The target is Integrase, from Pseudomonadota, and the binder is a 68-residue minibinder.

Target sequence: MPENLLTDPKVRSAKPTDRDWKLSDGGGLFLLVKHTGGKLWRWKYRLQGKENLFAIGGFPQVSLAEARAVREKARALVKQGIHPAHERQQVKQRNLEALKERKRARKARSPR

Starting binder, the first parent sequence: GESESESEEEESIRLNVENIFEMYLNRIRAFLRTPSGGSPRERERQIRLILRDAIEEALEFLRFIESQ

All structures below, and all gains, losses and neutral effects, are computational estimates, not measurements.

The Glu22Lys/Glu57Lys/Phe61His/Ile65Gly mutant is predicted to bind far worse than the parent sequence, which stays in place. In the parent, Glu22 on the binder's first helix pairs with target Lys92, and Glu57 on the second helix pairs with target Arg42 and lies against Leu40. Phe61 covers target Arg42, Leu53 and Ala55, while Ile65 touches Leu53. The mutant has no reliable modelled pose, so its new contacts cannot be read. Two lysines facing basic target residues probably contribute through charge repulsion, but the four changes are not separated.

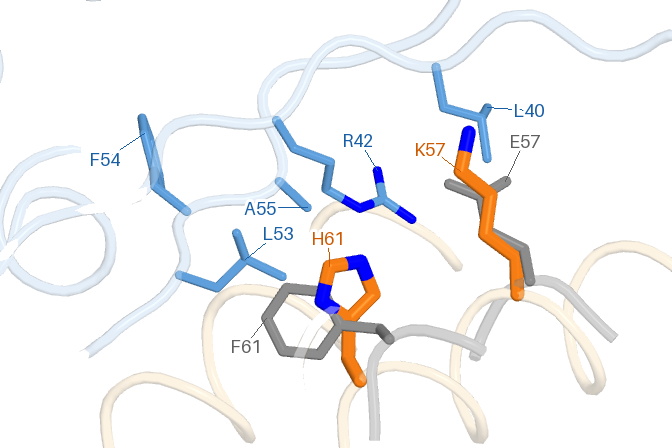
Close-up of Phe61His and Glu57Lys, with the mutant laid onto the parent's pose: old side chains gray, new ones orange, and target residues Arg42, Leu53 and Ala55 among those in blue. Throughout, dashed lines are the polar contacts of just the one model drawn; the description keeps to bonds found in a majority of the models.

The Glu9Leu/Asn16Gln mutant is also predicted to be strongly deleterious, and the parent sequence is kept. Both residues sit on the first helix. Glu9 forms a salt bridge with target Lys50; the Asn16 side chain hydrogen-bonds to the backbone of target Leu53 and Ala55, bonds to Arg88 and rests on Phe54. Again the model settles on no dependable pose. Leucine cannot replace the charge pairing with Lys50, which may explain part of the loss; the share due to the longer glutamine is unknown.

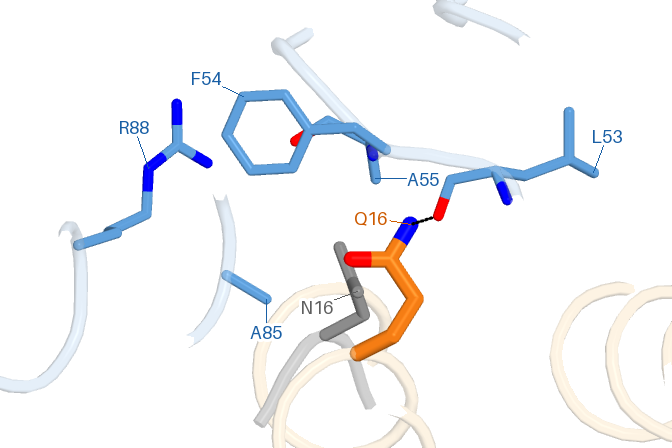
Close-up of Asn16Gln beside target residues Leu53, Phe54, Ala55 and Arg88.

For the Glu8Val/Phe61Pro mutant, predicted binding is greatly reduced, and the change is not carried forward. Glu8, near the start of the first helix, contacts target His86 and hydrogen-bonds to it through its own backbone. Phe61 is the aromatic residue over Arg42, Leu53 and Ala55. No trustworthy mutant pose emerges. Proline is a poor fit within a helix, so Phe61Pro may disturb the second helix as well as remove the aromatic ring, though Glu8Val could also matter.

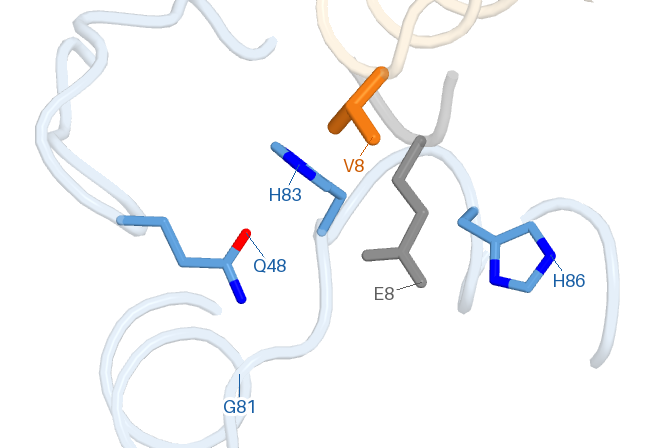
Close-up of Glu8Val near target residues Gln48, His83 and His86.

The Glu9Lys/Asn16Phe/Glu57Asp/Gln68Leu mutant is predicted to bind much more weakly than the unchanged parent sequence. Glu9 and Glu57 are the acidic partners of target Lys50 and Arg42, Asn16 is the polar residue bonded to the Leu53 and Ala55 backbone, and Gln68, at the binder's end, lies against Glu51. The mutant's pose is too uncertain to show what replaces these contacts. Lysine at 9 would put like charge opposite Lys50, a likely but unproven contributor among four changes.

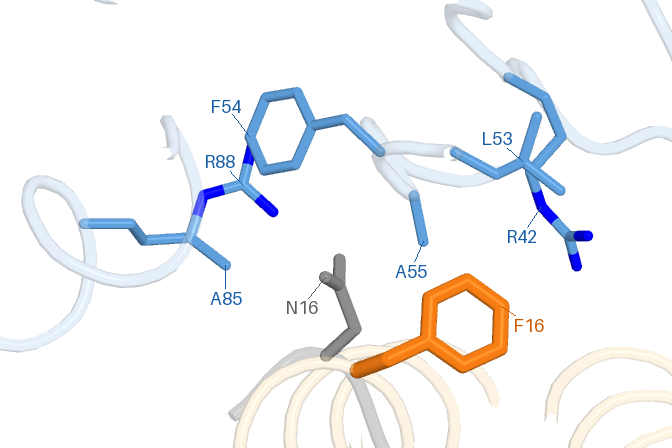
Close-up of Asn16Phe with target residues Leu53, Phe54, Ala55 and Arg88.

Phe61Leu, a single change, is predicted to bind worse, so the parent sequence remains. This time the pose is readable. Leu61 still touches target Leu53 but no longer reaches Arg42 or Ala55. Asn16 gains contact with Ala55, and Phe64 with Asn52, without making up the predicted loss. The smaller, non-aromatic side chain probably covers too little of this strand surface.

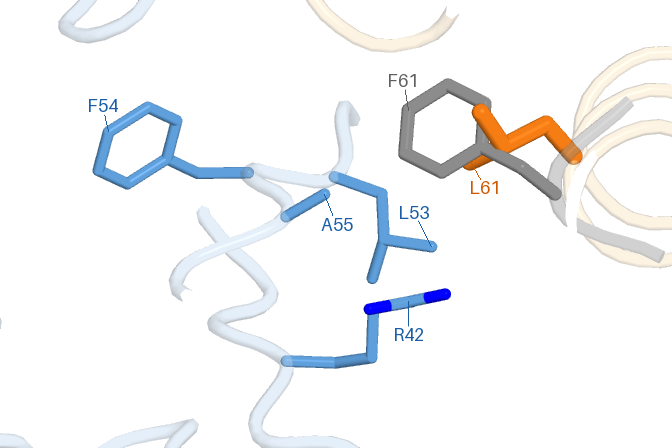
Close-up of Phe61Leu against target residues Arg42, Leu53 and Ala55.

The Glu9Asp/Met23Ile/Glu60Pro/Phe64Tyr mutant is predicted to be deleterious, and the parent sequence stands. Asp9 keeps the salt bridge with target Lys50 and adds a hydrogen bond to His83. Ile23, however, loses Met23's contact with Gly57. Glu60 had sat near Asp20, an unfavorable pairing of like charges, and Pro60 makes no steady contact. Tyr64 trades Phe30 and Lys44 for Glu51 and Asn52, keeps Leu53 and hydrogen-bonds to Glu51. Elsewhere, Glu56 pairs with Lys34, but Asn16 loses its bond to Arg88. Gains and losses are mixed, and the contacts do not show which change dominates.

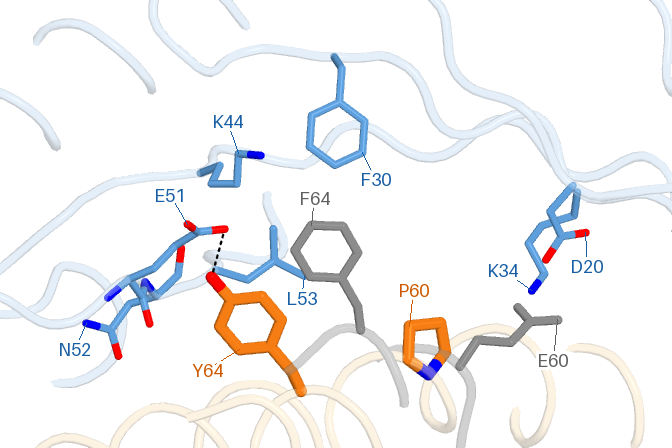
Close-up of Phe64Tyr and Glu60Pro with target residues Asp20, Lys44, Glu51 and Leu53.

Leu15Met, made alone, is predicted to bind far worse, and the parent sequence is retained. Leu15 lies in the middle of the first helix, against target Ala85, His86 and Gln89 on a target helix. Methionine is also nonpolar and of similar size, so the size of this predicted loss is surprising. With no reliable mutant pose, the contacts do not explain it; they show only that the position is sensitive in the model.

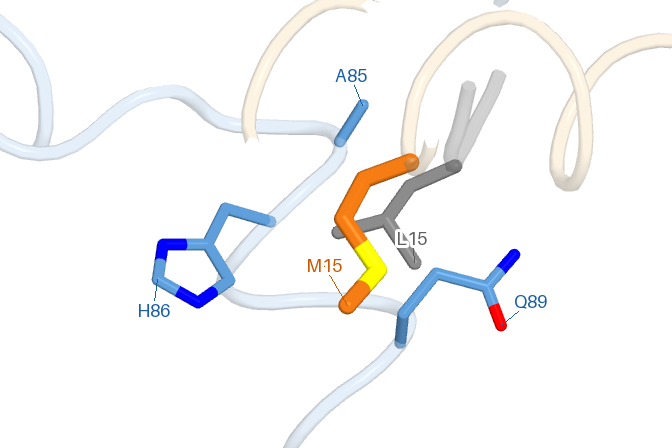
Close-up of Leu15Met facing target residues Ala85, His86 and Gln89.

With Glu9Asp/Leu15Thr/Asn16Leu/Phe64Leu, there is a large predicted loss, and the parent sequence does not change. The mutant alters the Lys50 salt-bridge residue, the leucine against the target helix, the asparagine bonded to the Leu53 and Ala55 backbone, and the phenylalanine over Phe30, Lys44 and Leu53. Its pose is unresolved. Leucine at 16 cannot form the side-chain hydrogen bonds of asparagine, which probably hurts, but the combination assigns no blame.

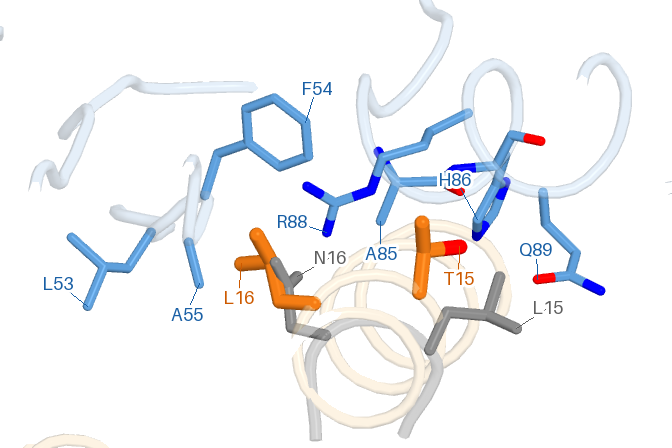
Close-up of Asn16Leu and Leu15Thr, with the mutant laid onto the parent's pose, near target residues Leu53, Ala55, His86 and Arg88.

The Ser12Asn/Leu15Gly/Glu60His/Phe64Ile mutant is predicted to be highly deleterious; the parent sequence is kept. Ser12 touches target His83 and forms a backbone hydrogen bond to His86. Leu15 covers Ala85, His86 and Gln89, Glu60 sits near Asp20, and Phe64 lies over Phe30, Lys44 and Leu53. No firm pose is available for the mutant. Glycine removes the whole Leu15 side chain, a plausible cause of lost nonpolar contact, though three other changes accompany it.

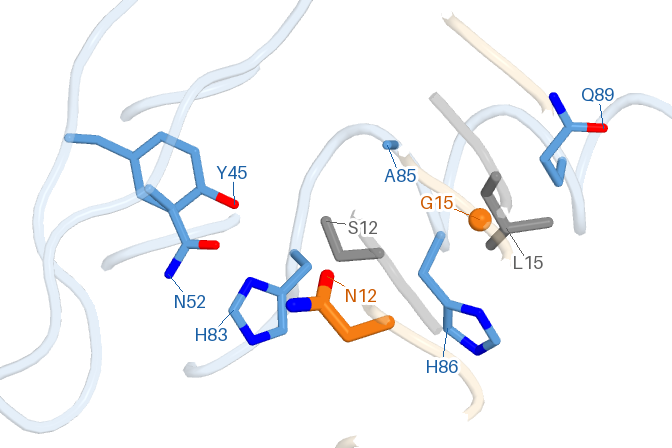
Close-up of Ser12Asn and Leu15Gly around target residues His83, Ala85, His86 and Gln89.

The Met23Asp/Gly38Ala mutant is predicted to bind better than the parent sequence and replaces it. Met23 had touched only target Gly57; Asp23 keeps that contact, reaches Ala55 and forms a salt bridge with Arg42. Residue 38, in the loop between the helices, has no steady target contact before or after. The binder also shifts: Tyr24 now meets Leu40, and Asp53 meets Lys34 and Thr36, while Asn16 loses its bond to Arg88, Ile20 its contact with Ala55, and Glu57 its contact with Leu40. An acid facing Arg42 is a sensible source of the gain, but Gly38Ala is not tested separately.

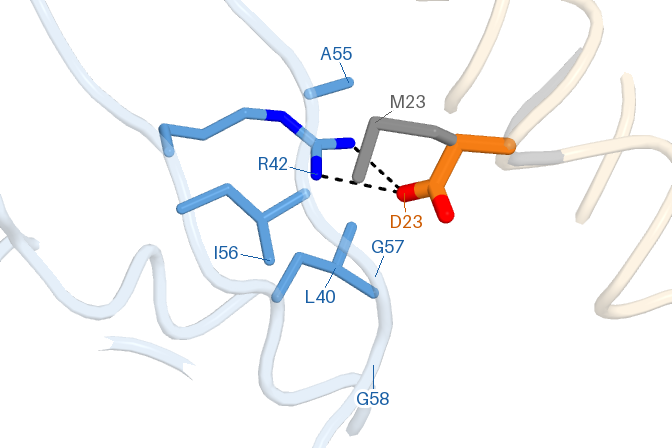
Close-up of Met23Asp, with the old binder laid onto the new pose, near target residues Arg42, Ala55 and Gly57.

Glu8His/Tyr24Ala, made in this new parent sequence, is predicted to bind far worse and is dropped. In the shifted pose, residue 8 makes only a marginal approach to target Gln48, with either side chain. Tyr24 on the first helix had covered Leu40, and Ala24 makes no steady contact. Glu60 also comes close to Asp20, like charge to like. Losing the large aromatic side chain at 24 is the more visible defect, although the pair does not isolate it.

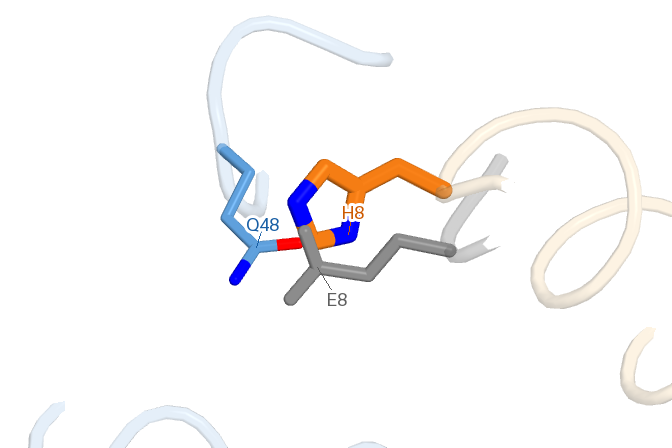
Close-up of Glu8His near target residue Gln48.

Ser12Ala is predicted to be beneficial on its own, and it enters the parent sequence. Residue 12 touches target His83 both before and after the change, and Glu57 gains contact with Leu32. The altered contacts are few and account for the gain only loosely. One inference is that a small nonpolar side chain suits this place at least as well as a hydroxyl.

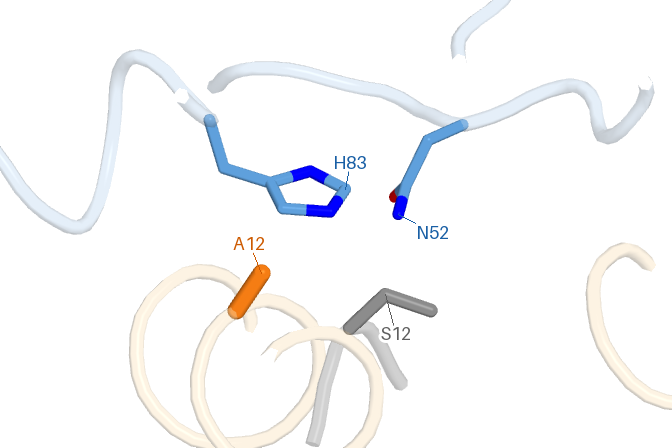
Close-up of Ser12Ala beside target residues Asn52 and His83.

The Ala12Tyr/Glu57Met/Phe61Leu/Gln68Tyr mutant shows a large predicted loss, leaving the parent sequence as it was. Ala12 is the small residue beside target His83. Glu57 pairs with Arg42 and touches Leu32, Phe61 contacts Leu53, and Gln68 rests on Glu51 while its side chain hydrogen-bonds to that residue's backbone. The model finds no convincing mutant pose. Methionine removes the charge that pairs with Arg42, and this probably adds to the cost, but the group cannot be untangled.

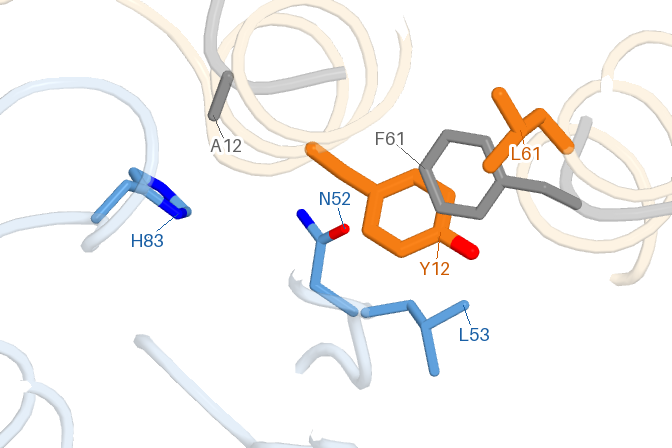
Close-up of Ala12Tyr and Phe61Leu, with the mutant laid onto the parent's pose, near target residues Asn52, Leu53 and His83.

Predicted binding is greatly reduced in the Glu11Gly/Asp23Ala mutant, and the parent sequence is retained. Glu11 had lain against target His86, where Gly11 keeps only a trace of contact. Asp23 had paired with Arg42 and touched Leu40 and Gly57; Ala23 holds none of these. Arg27 also loses Gly38, Asp53 loses Lys34 and Glu57 loses Leu32, while Phe64 gains Leu53. Removing the negative charge opposite Arg42 is a likely part of the loss, alongside the unseparated change at 11.

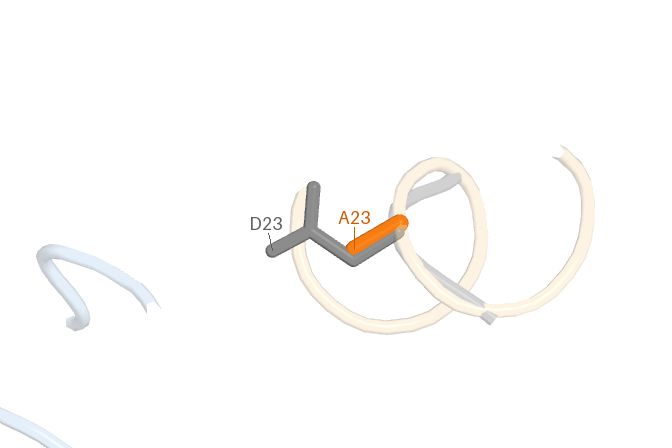
Close-up of Asp23Ala, with the old binder laid onto the new pose and no target residue near enough to be drawn.

Asn19Phe is predicted to bind worse than the parent sequence, which is kept. Asn19 touches target Arg88; Phe19 touches Arg88, Ala55 and Ile56. Asn16 regains a bond to Arg88, Ile20 regains Ala55, and the Glu9 backbone bonds to Asn52. Yet the pose shifts, and Asp23 loses both its salt bridge with Arg42 and its contact with Gly57, while Tyr24 loses Leu40. The bulky ring probably buys local contact at the expense of better contacts nearby.

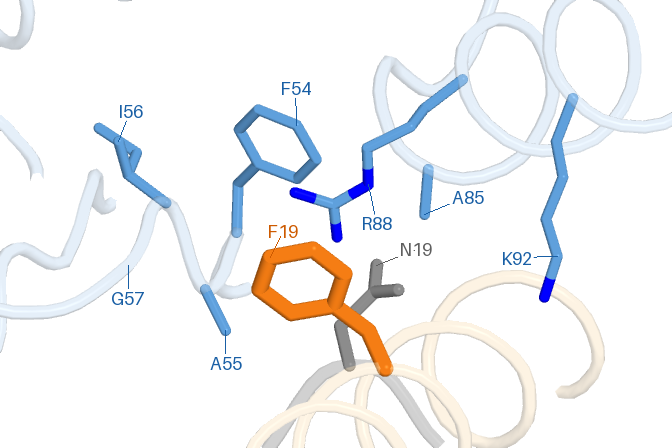
Close-up of Asn19Phe with target residues Ala55, Ile56 and Arg88.

Tyr24Glu, another single change, is predicted to bind more weakly and is not adopted. Tyr24 lies on target Leu40, whereas Glu24 only grazes Leu40 and Lys34. A negative charge near Lys34 might seem attractive, but it apparently does not replace the aromatic surface against Leu40.

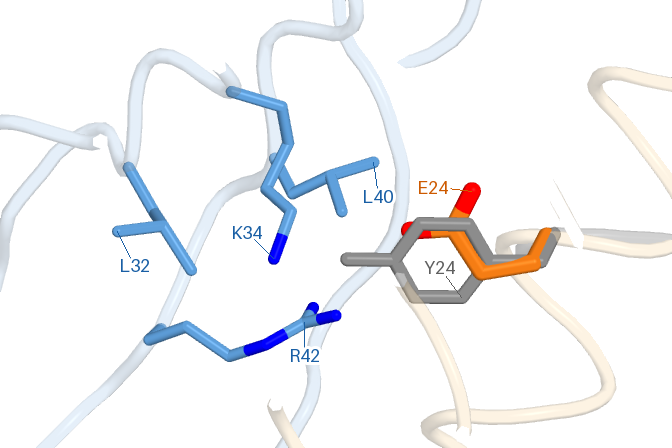
Close-up of Tyr24Glu near target residues Lys34, Leu40 and Arg42.

For Ala12Ser/Arg27Asn, predicted binding is essentially unchanged, so the parent sequence stays. Ser12 keeps contact with target His83 and adds a hydrogen bond to Asn52. Arg27, further along the first helix, had lain on Gly38, while Asn27 makes only slight contact with Leu40 and Gln61. The added polar bond may offset the weaker contact at 27, but separate effects cannot be assigned.

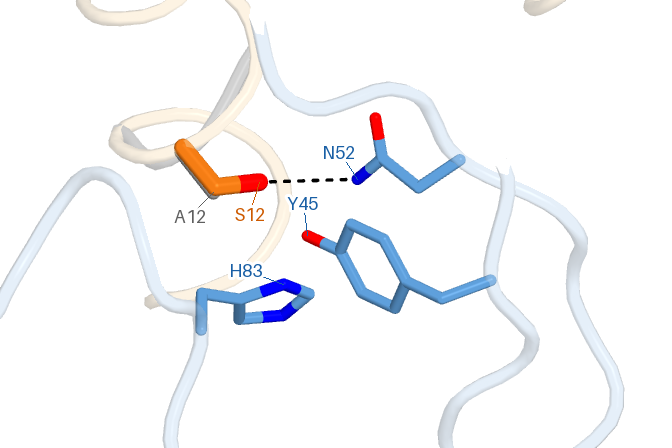
Close-up of Ala12Ser beside target residues Tyr45, Asn52 and His83.

Phe64Gly is predicted to be nearly neutral, and the parent sequence is not replaced. Phe64, on the second helix, contacts target Lys44, Glu51 and Asn52; Gly64 contacts nothing steadily. Asn16 turns from Leu53 and Phe54 to Asn52, and Leu15 exchanges Gln89 for His83. The ring's neighbors here are largely polar, which may be why its loss costs little.

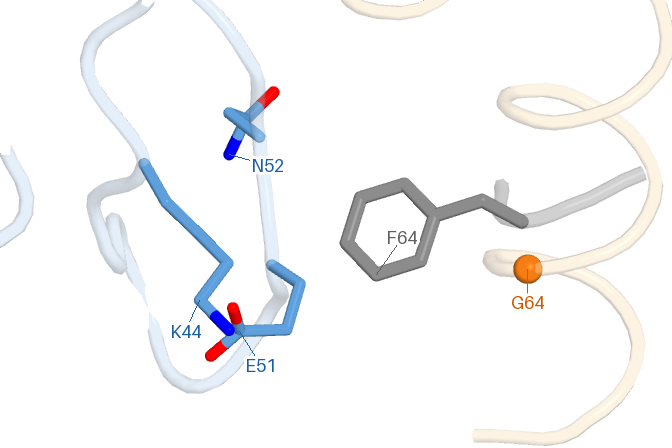
Close-up of Phe64Gly near target residues Lys44, Glu51 and Asn52.

The Glu11Leu/Arg27Val/Ala30Arg/Glu56Leu mutant is predicted to bind more tightly than the parent sequence and takes its place. Leu11 keeps the contact with target His86, and Val27 the contact with Gly38. Arg30 newly reaches Pro60. Glu56 had sat near Asp20, and Leu56 removes that clash of like charges, a plausible aid. Tyr24 also gains Lys34, and the Gln46 side chain bonds to the Thr36 backbone, while Asp53 loses its contact with Thr36 and Glu57 loses Leu32. The gain belongs to the group.

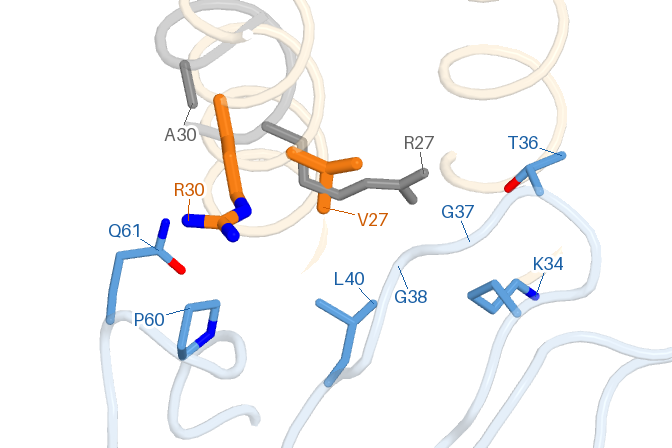
Close-up of Arg27Val and Ala30Arg around target residues Gly38, Leu40 and Pro60.

This last mutant is the best design overall, predicted to bind far better than the starting binder.

Final binder: GESESESEEELAIRLNVENIFEDYLNVIRRFLRTPSGASPRERERQIRLILRDAILEALEFLRFIESQ

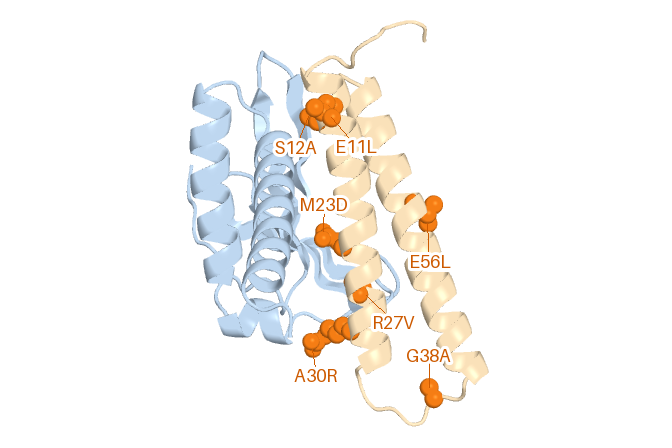
The whole final complex, with the target pale blue, the binder pale orange and the side chains that differ from the start shown as orange spheres.

The predictions favor a binder that meets this target with two helices and matches each patch by chemistry. On the first helix, leucine at 15 belongs against target Ala85, His86 and Gln89; even methionine alone is predicted to cost a great deal. Asparagine at 16 suits the Leu53 and Ala55 backbone, and every mutant replacing it fares far worse, though never as a single change. Position 12 should stay small: alanine is predicted to improve on serine, and the mutants with asparagine or tyrosine there do badly in company. Position 24 wants an aromatic side chain against Leu40, and position 19 is better as asparagine than phenylalanine.

The basic target residues call for acids: Glu9 for Lys50, Glu22 for Lys92, and Asp23 with Glu57 for Arg42. Support for these pairings comes from contacts and grouped changes, so their separate worth is uncertain. On the second helix, phenylalanine at 61 is favored over leucine, while position 64 tolerates even glycine in the later pose. Leucine at 11 and 56, valine at 27 and arginine at 30 are favored only as a set.

What to avoid is lysine opposite Lys92, Arg42 or Lys50, acids close to Asp20, proline within the second helix, and bulk that gains one contact by shifting the helix off several others. Some of these cautions rest on grouped changes and deserve testing one at a time.